# Recognizing a Bacterial Purine NTP Pyrophosphatase: A Case Study

The target is purine NTP pyrophosphatase from Bacteria.

Target sequence: MLQFVSSNPNKARELEEILQISIQMKPLEMMEIQTDDLTELVAHKARNAFRLSPSPLLVEDTSLYFEQWGNLPGPFIKWFIKSLTLEKLVDLLFHGENHKARAVCILAFTFDGEKVHCFEGEVLGEIVFPRGNCGFGWDPIFQPIGSQKTFGEMTPTEKQSFSMRERAAHAFKQSAIAQAVQN

Starting binder sequence: DSEEEIRIFRVESLDLAEAGKISFFEYGDLQEDKYNELKAKDPNFSDEYKNWAQSLKSFIKEFAKSQ

Predicted starting complex, target first:
């Protein structure tokens, strides 16, 4: 069973569906470093998780970048939403005309807490006023390129065809690590 | 010290497995062998390494079967 260190059951459910393997969610209380480098953040998270639960494990972090705002909100998106609400966050962005966004998921895997392997998935889209009540988090405000729907308006199957988490998980499944373990 | 020896061994054996010089099943087995070696030299050596080695072998078996 693959250990997934997260307190987010929605992420665990999505990953289990994508990877087609049993996932054991482990909600560990951890401090997160403050950085806008998502790879550094997730690698640090993986090492901390291993120190607290020494077992092969997976961690995840997802960031939402507004082109108008450079590297923000980035990995801090959950703090922006907690402090403002989705509607207020969108209101702030709409003071400018550029509403393009980039959603990035990084999965980090480690066998031993020393070497950390990262797998990235990216989806481009636009920020819109919230639509839909499916999914979780900022799903209602993100409309991926190629769809007329926000993630919040999509079924799980529809979201998977656009999802940055699907792309990161697929990169993990195709990795030399995943292939070599099968031999 | 034993802790540093283990850290070096973990890294080197994983590098060998990733390079295809040993299988991941061998990588798992080597960790239990290394624990037994160090435990024989130092009876106070922590069982945490053994617990990790068991989790590692269990993960390798399960992940290999998932496909």
């Amino acid at each position: 069973m693959l250990q997934f260190v997260s307190s987010n059951p929605n992420k665990a459910r999505e990953l289990e569906e994508i990877l087609q393997i049993s996932i054991q969610m482990k909600p560990l209380e951890m401090m997160e470093i403050q950085t806008d480098d998502l790879t550094e953040l997730v690698a640090h998270k993986a090492r901390n998780a291993f120190r607290l639960s020494p077992s092969p494990l997976l961690v995840e972090d997802t960031s939402l970048y507004f082109e108008q705002w450079g590297n923000l909100p980035g990995p801090f998106i959950k703090w922006f939403i907690k402090s403002l609400t989705l509607e207020k966050l969108v209101d702030l962005l709409f003071h400018g005309e550029n509403h393009k966004a980039r959603a990035v998921c990084i999965l980090a895997f480690t066998f031993d807490g020393e070497k950390v392997h990262c797998f990235e998935g990216e989806v481009l889209g636009e920020i819109v006023f919230p639509r839909g009540n499916c999914g979780f988090g900022w799903d209602p405000i993100f409309q991926p390129i190629g769809s007329q729907k926000t993630f919040g308006e999509m079924t799980p199957t529809e979201k998977q065809s656009f999802s940055m988490r699907e792309r990161a998980a697929h990169a993990f499944k195709q990795s030399a690590i995943a292939q070599a373990v099968q031999n | 010290d034993s802790e540093e020896e283990i850290r070096i061994f973990r890294v080197e054996s994983l590098d060998l497995a990733e390079a295809g010089k040993i299988s991941f099943f061998e990588y798992g087995d080597l960790q239990e062998d290394k624990y037994n070696e160090l435990k024989a030299k130092d009876p106070n050596f922590s069982d945490e390494y053994k617990n990790w080695a068991q989790s590692l072998k269990s993960f390798i078996k399960e992940f290999a079967k998932s496909q």

Every structure and every binding outcome described here is computed, not measured in the laboratory.

## 1. L14I and F59Y

The thing to know about L to I at position 14 with F to Y at position 59 is that the pair is predicted to weaken the interaction with the target greatly. The starting design therefore remains the parent. In it, L14 on the binder's first helix packs against target F111 and K115, while F59 on the third helix sits against target L2, P56, F109 and F111. With both mutations in place, the model settles on no trustworthy binding pose. Tyrosine's hydroxyl may be unwelcome among such oily neighbors, but the round cannot separate it from the change at 14.

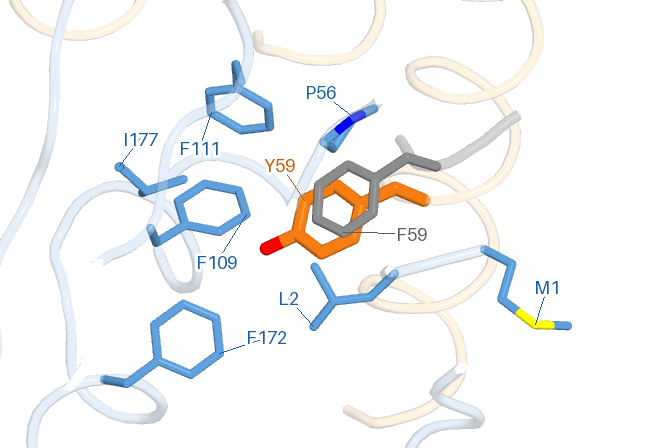
Close-up of F59Y, with the old side chain in gray, the new one in orange and target residues, including L2, P56, F109 and F111, in blue. These views use one predicted model apiece and draw its polar contacts as dashes; the description keeps to bonds found in a majority of the models.

## 2. R10H, W52K and S66F

The variant with R to H at position 10, W to K at position 52 and S to F at position 66 looks like a far worse binder than the parent, by prediction, and is dropped. In the parent, R10 on helix 1 packs on target D112 and hydrogen-bonds to its backbone. On helix 3, W52 packs on target F50, S55 and D112 and hydrogen-bonds to the backbone of F111, while S66 packs on I21. None of these contacts can be placed reliably in the variant. Lysine lacks tryptophan's broad aromatic surface, which may be part of the problem, although three mutations arrived together.

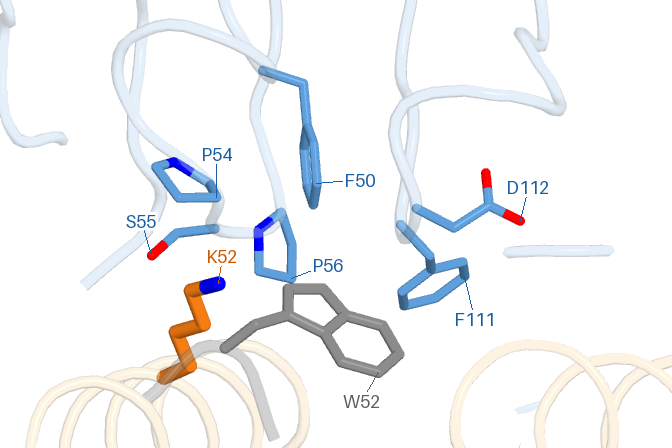
Close-up of W52K beside target residues F50, P54, S55, P56, F111 and D112.

## 3. R10I and E18L

For the variant with R to I at position 10 and E to L at position 18, the predicted strength of binding shrinks sharply, so the parent stays. Both positions lie on helix 1. R10 makes its hydrogen bond to the backbone of target D112, and E18 forms a salt bridge with target K115 and a hydrogen bond to H117. The variant has no dependable modelled pose. Neither isoleucine nor leucine has a side chain that can form hydrogen bonds or salt bridges, so the joint loss of polar contacts is a possible cause. Which loss matters more remains open.

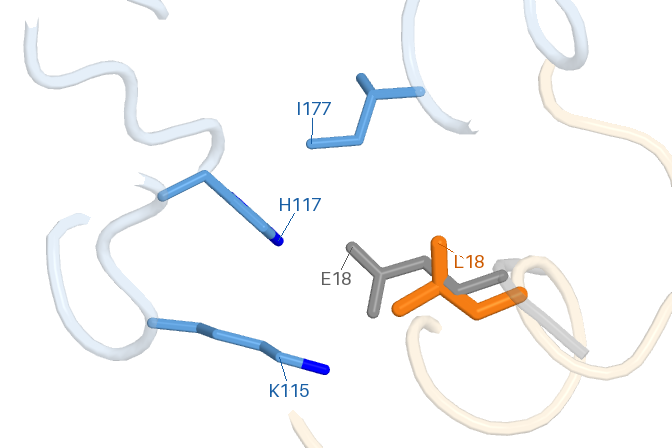
Close-up of E18L, laid onto the earlier design's pose, with target residues K115, H117 and I177.

## 4. R10Y and F63Y

The variant with R to Y at position 10 and F to Y at position 63 is thought, on the predictions, to leave this binder much less able to bind the target. It is not carried forward. Besides R10's contacts with target D112, the parent has F63 near the end of helix 3, packed on target I21, F172, A178 and V181. The model cannot say with confidence where either tyrosine goes. At 63, the added hydroxyl may sit poorly against a largely nonpolar patch, but the simultaneous loss of arginine's charge at 10 clouds the reading.

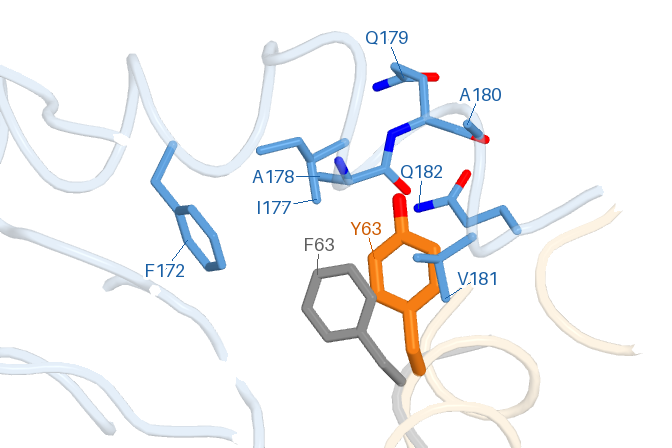
Close-up of F63Y, laid onto the earlier design's pose, near target residues F172, A178 and V181.

## 5. F24Y and F59H

Binding-wise, the variant with F to Y at position 24 and F to H at position 59 is predicted to be severely impaired, and the parent is kept. F24, on helix 2, packs on target F111, A180 and V181. F59, on helix 3, touches target L2, P56, F109 and F111. The variant yields no pose worth trusting. Both mutations bring polar groups to oily contacts, which could explain the decline, though their separate effects are unknown.

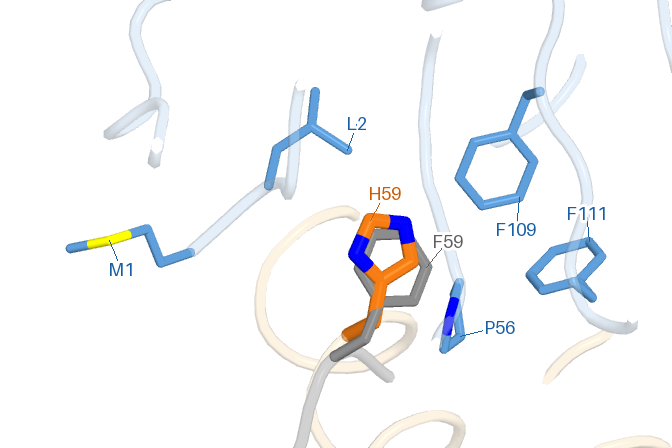
Close-up of F59H among target residues M1, L2, P56, F109 and F111.

## 6. Y27W and W52Y

The predicted affinity conferred by Y to W at position 27 with W to Y at position 52 exceeds that of the parent, so this variant becomes the new parent. On helix 2, W27 keeps the packing on target F111 that Y27 had. On helix 3, Y52 keeps the hydrogen bond to the backbone of F111 and the packing on F50 and S55; it gives up D112 and gains P54 and P56. Elsewhere, the side chains of R10 and E62 lose hydrogen bonds to the backbones of D112 and M1, while S58 gains one to the backbone of M1. Tyrosine, being both aromatic and polar, plausibly suits position 52, but the gain belongs to the pair.

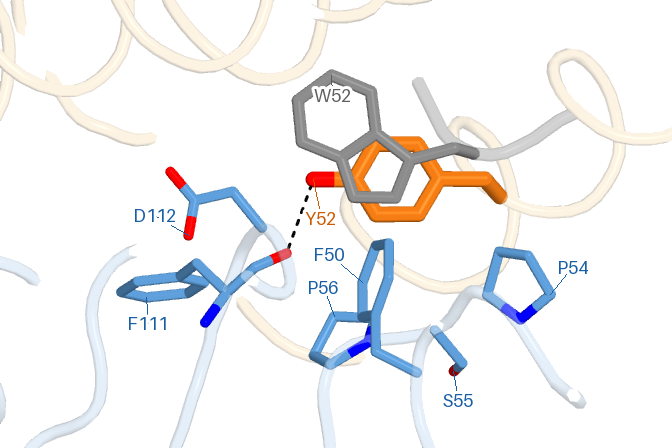
Close-up of W52Y with target residues F50, P54, S55, P56, F111 and D112.

## 7. Y49W and F63L

The thing to know about Y to W at position 49 with F to L at position 63 is that together they are predicted to strengthen the interaction with the target. The variant is the next parent. Y49, on helix 3, has no steady contact with the target, whereas W49 packs on F50 and P54. L63 gives up F63's contact with target F172 but holds on to A178 and V181. The hydrogen bond from R10 to the backbone of D112 also returns. Tryptophan's large nonpolar surface may account for some of the benefit, though the change at 63 cannot be judged apart from it.

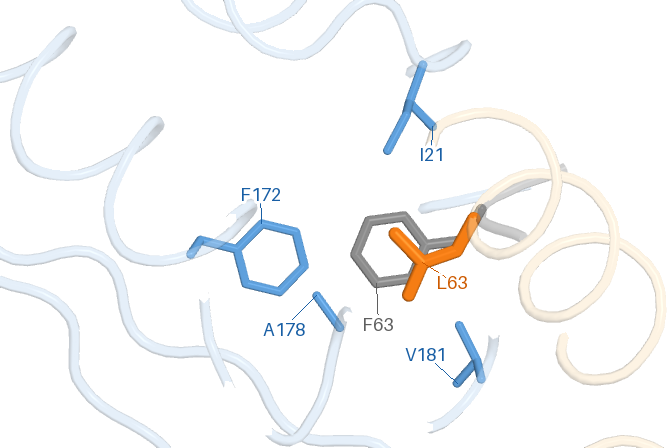
Close-up of F63L beside target residues I21, F172, A178 and V181.

## 8. L56F, I60T and S66Y

The variant with L to F at position 56, I to T at position 60 and S to Y at position 66 looks, in the predictions, like a far worse binder than the parent, which is retained. All three positions are on helix 3. L56 packs on target P56 and F111, I60 makes only slight contact with F111 and V181, and S66 packs on I21. The variant's placement is too uncertain to interpret. Threonine is more polar than isoleucine and may be less at home near F111 and V181, but any of the three mutations could be responsible.

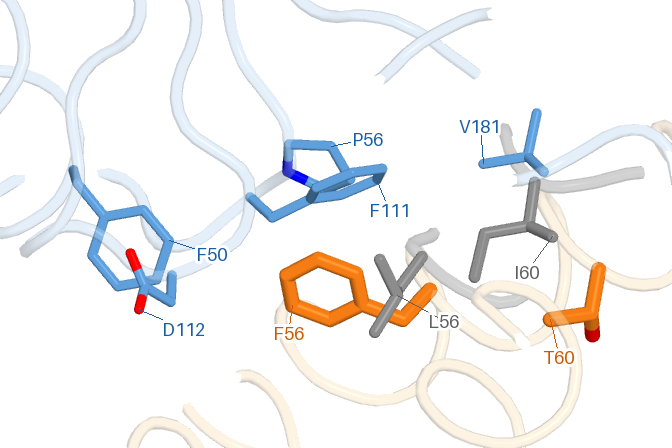
Close-up of L56F and I60T, laid onto the earlier design's pose, near target residues F50, P56, F111, D112 and V181.

## 9. L56K and E62M

For the variant with L to K at position 56 and E to M at position 62, the predicted strength of binding falls steeply, and the parent stands. L56 packs on target P56 and F111. E62, farther along helix 3, now packs on target I21 and S22 and hydrogen-bonds to both the side chain and the backbone of S22. No reliable pose emerges after the mutations. The pair puts a charge where the contacts are oily and an oily side chain where they are polar, a mismatch that may explain the result without showing which half is worse.

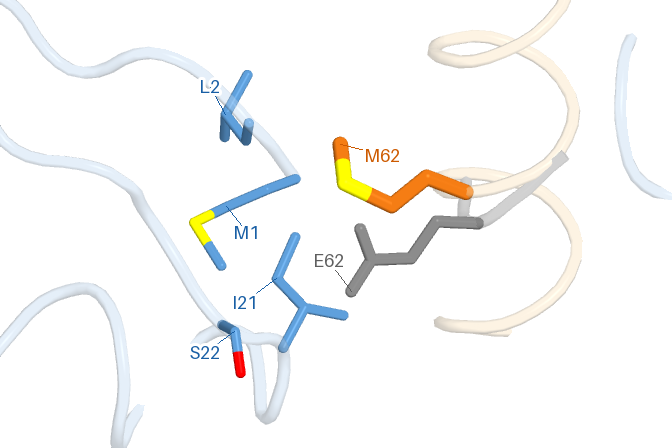
Close-up of E62M with target residues M1, L2, I21 and S22.

## 10. F24L, L56F and L63V

The variant with F to L at position 24, L to F at position 56 and L to V at position 63 is thought, again by prediction, to leave this binder far less able to bind the target. The parent continues unchanged. There, F24 packs on target F111, I177, A180 and V181; L56 on P56 and F111; and L63 on A178 and V181. The new side chains cannot be positioned with any assurance. Losing the aromatic ring at 24 may matter, but all three replacements are nonpolar, and the round does not identify a culprit.

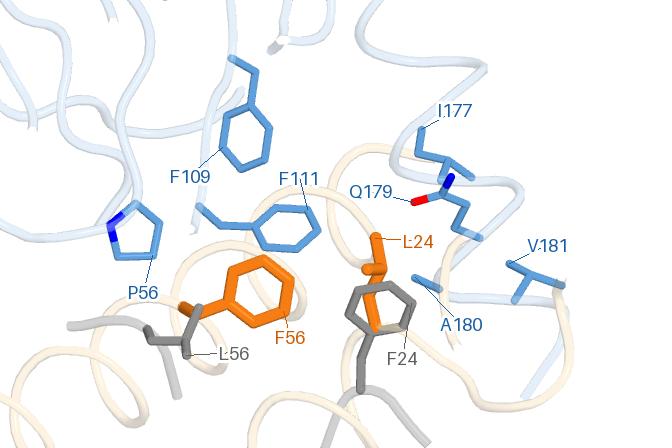
Close-up of F24L and L56F near target residues P56, F109, F111, I177, A180 and V181.

## 11. S13T, E18V and K50L

Binding-wise, the variant with S to T at position 13, E to V at position 18 and K to L at position 50 is predicted to be improved, and it takes over as the parent. Positions 13 and 50, on helices 1 and 3, have no steady target contact before or after. E18 loses its salt bridge with target K115, and V18 only grazes I177 and N183. Meanwhile, F59 gains packing on target M1 and I21, although S58 loses its hydrogen bond to the backbone of M1 and Q67 its packing on A178. These contacts do not clearly explain the gain. They do suggest that the salt bridge at 18 is dispensable in this setting.

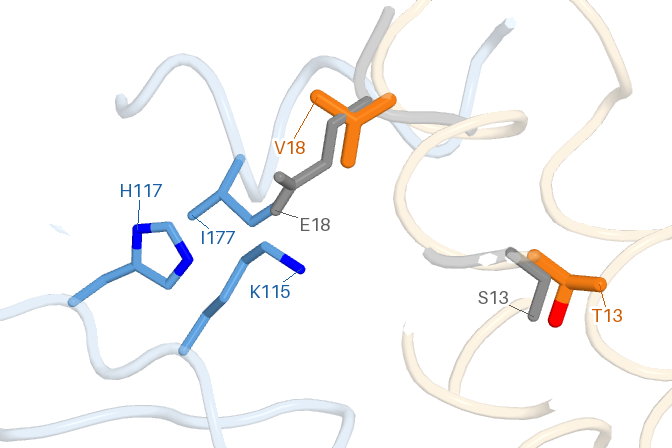
Close-up of E18V and S13T with target residues K115, H117 and I177.

## 12. R10V and E62G

The predicted affinity conferred by R to V at position 10 with E to G at position 62 trails that of the parent by a wide margin, so the parent stays. R10 packs on target F50 and D112 and hydrogen-bonds to the backbone of D112, while E62 packs on I21 and S22 and hydrogen-bonds to S22. In the variant, the binder sits differently on the target: V10 packs on S83 and L84, and G62 barely meets D36. Both mutations remove polar side chains, which may help to undo the original placement, but their shares cannot be divided.

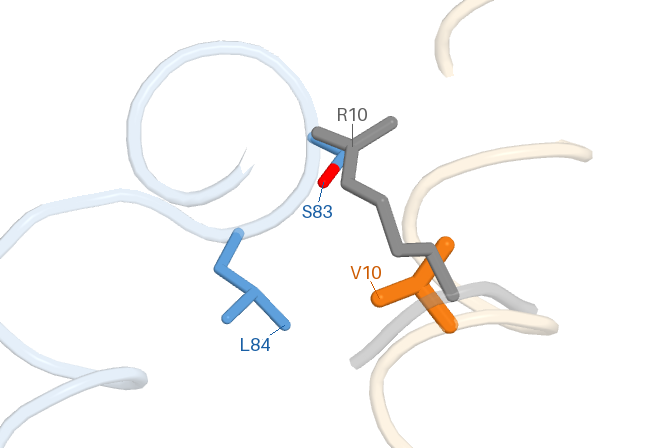
Close-up of R10V in the new pose, with the old binder laid onto it and target residues S83 and L84 shown.

## 13. L14A and L56F

The thing to know about L to A at position 14 with L to F at position 56 is that the pair is predicted to weaken the interaction with the target greatly; the parent is kept. Yet A14 still packs on target F111 and D112, and F56 still packs on P56 and F111. V18 gains contact with F111 and I60 with V181, while F59 loses F111. Alanine's smaller side chain may bury less surface, but the listed contacts alone do not account for so large a drop.

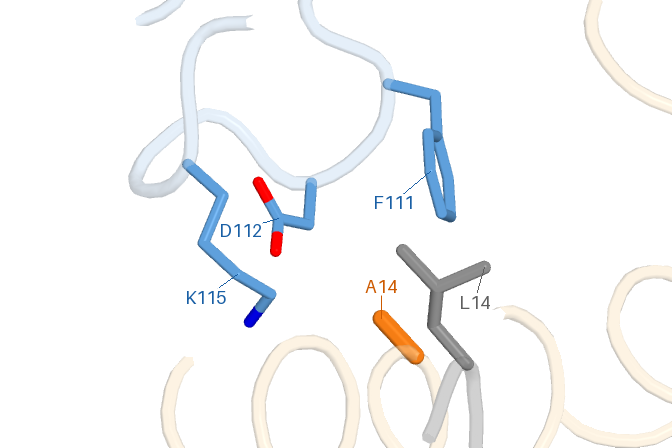
Close-up of L14A beside target residues F111, D112 and K115.

## 14. L14K and Y52F

The variant with L to K at position 14 and Y to F at position 52 looks like a far worse binder than the parent, according to the predictions, and goes no further. L14 packs on target F111 and D112. Y52 packs on F50, P54, S55 and P56 and hydrogen-bonds to the backbone of F111. The variant has no convincing modelled pose. Phenylalanine keeps the ring at 52 but cannot make the side-chain hydrogen bond, a likely handicap that is nevertheless entangled with the new charge at 14.

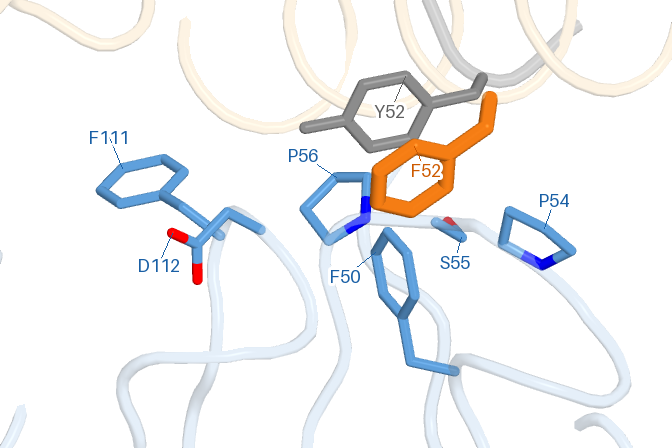
Close-up of Y52F, laid onto the earlier design's pose, with target residues F50, P54, S55, P56, F111 and D112.

## 15. F59Y, E62M and L63P

For the variant with F to Y at position 59, E to M at position 62 and L to P at position 63, the predicted strength of binding shrinks dramatically, and the parent is retained. F59 packs on target M1, L2, I21, P56, F109 and F111; E62 keeps its polar contacts with S22; and L63 packs on A178 and V181. The model finds no secure arrangement for the variant. Proline tends to disrupt helices, so its arrival in helix 3 may be damaging, though the other two mutations also alter contacting residues.

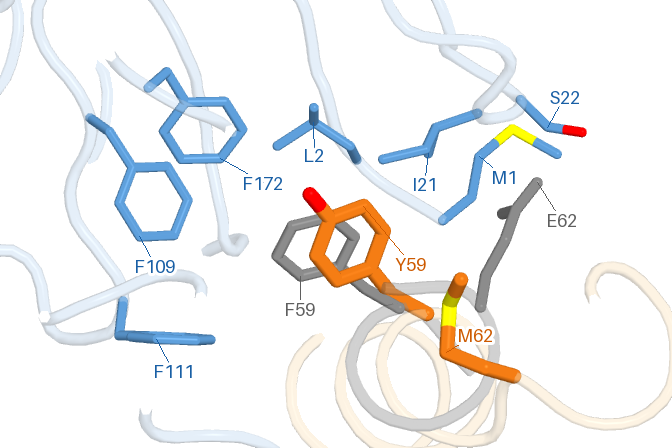
Close-up of F59Y and E62M, laid onto the earlier design's pose, near target residues M1, L2, I21, S22, F109, F111 and F172.

## The final design

The best design overall is the parent established in round 11. It carries S13T, E18V, Y27W, Y49W, K50L, W52Y and F63L, and it is predicted to bind far better than the starting design.

Final binder sequence: DSEEEIRIFRVETLDLAVAGKISFFEWGDLQEDKYNELKAKDPNFSDEWLNYAQSLKSFIKELAKSQ

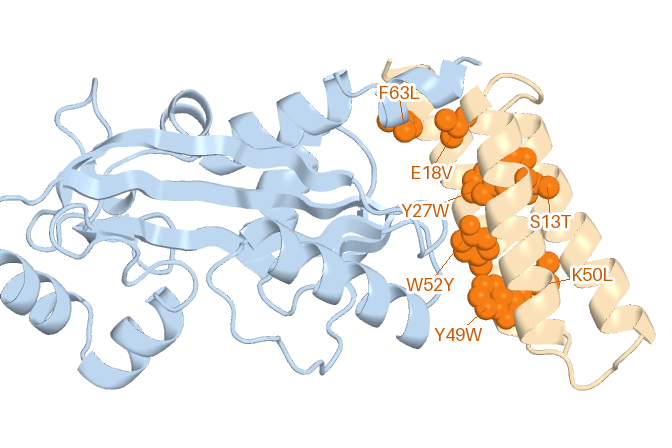
The whole final complex, with the target in pale blue, the binder in pale orange and the side chains that differ from the start shown as orange spheres.

## What this target wants from a binder

The predictions favor an oily, partly aromatic binder surface centered on target F111. Binder positions 24, 27, 56 and 59 all pack there, with phenylalanine at 24 and 59, tryptophan at 27 and leucine at 56 in the best design. Tyrosine or histidine at 59, and lysine or phenylalanine at 56, appear only in variants that fare far worse, always with other mutations. Position 14 likewise favors leucine over the isoleucine, alanine and lysine tried.

Around target F50 and P54, the predictions favor tryptophan at 49 and tyrosine at 52, where an aromatic ring and a hydrogen-bonding group work together. At 63, leucine against A178 and V181 is the preferred choice so far; tyrosine, valine and proline all appear in losing combinations.

Polar contacts matter at selected points. Arginine at 10, reaching the backbone of D112, and glutamate at 62, bonding to S22, are each absent only from variants predicted to be far worse. R7 and D15 form salt bridges with target E114 and K115, but neither was varied, so their importance is untested. Position 18 is a caution against keeping every charge: valine there belongs to an improved combination, while leucine belongs to a failed one.

What to avoid, then, is polarity or charge placed against the oily center, and the loss of polar side chains at 10 and 62. Because every round combined mutations, these are tendencies to test one at a time, not settled rules.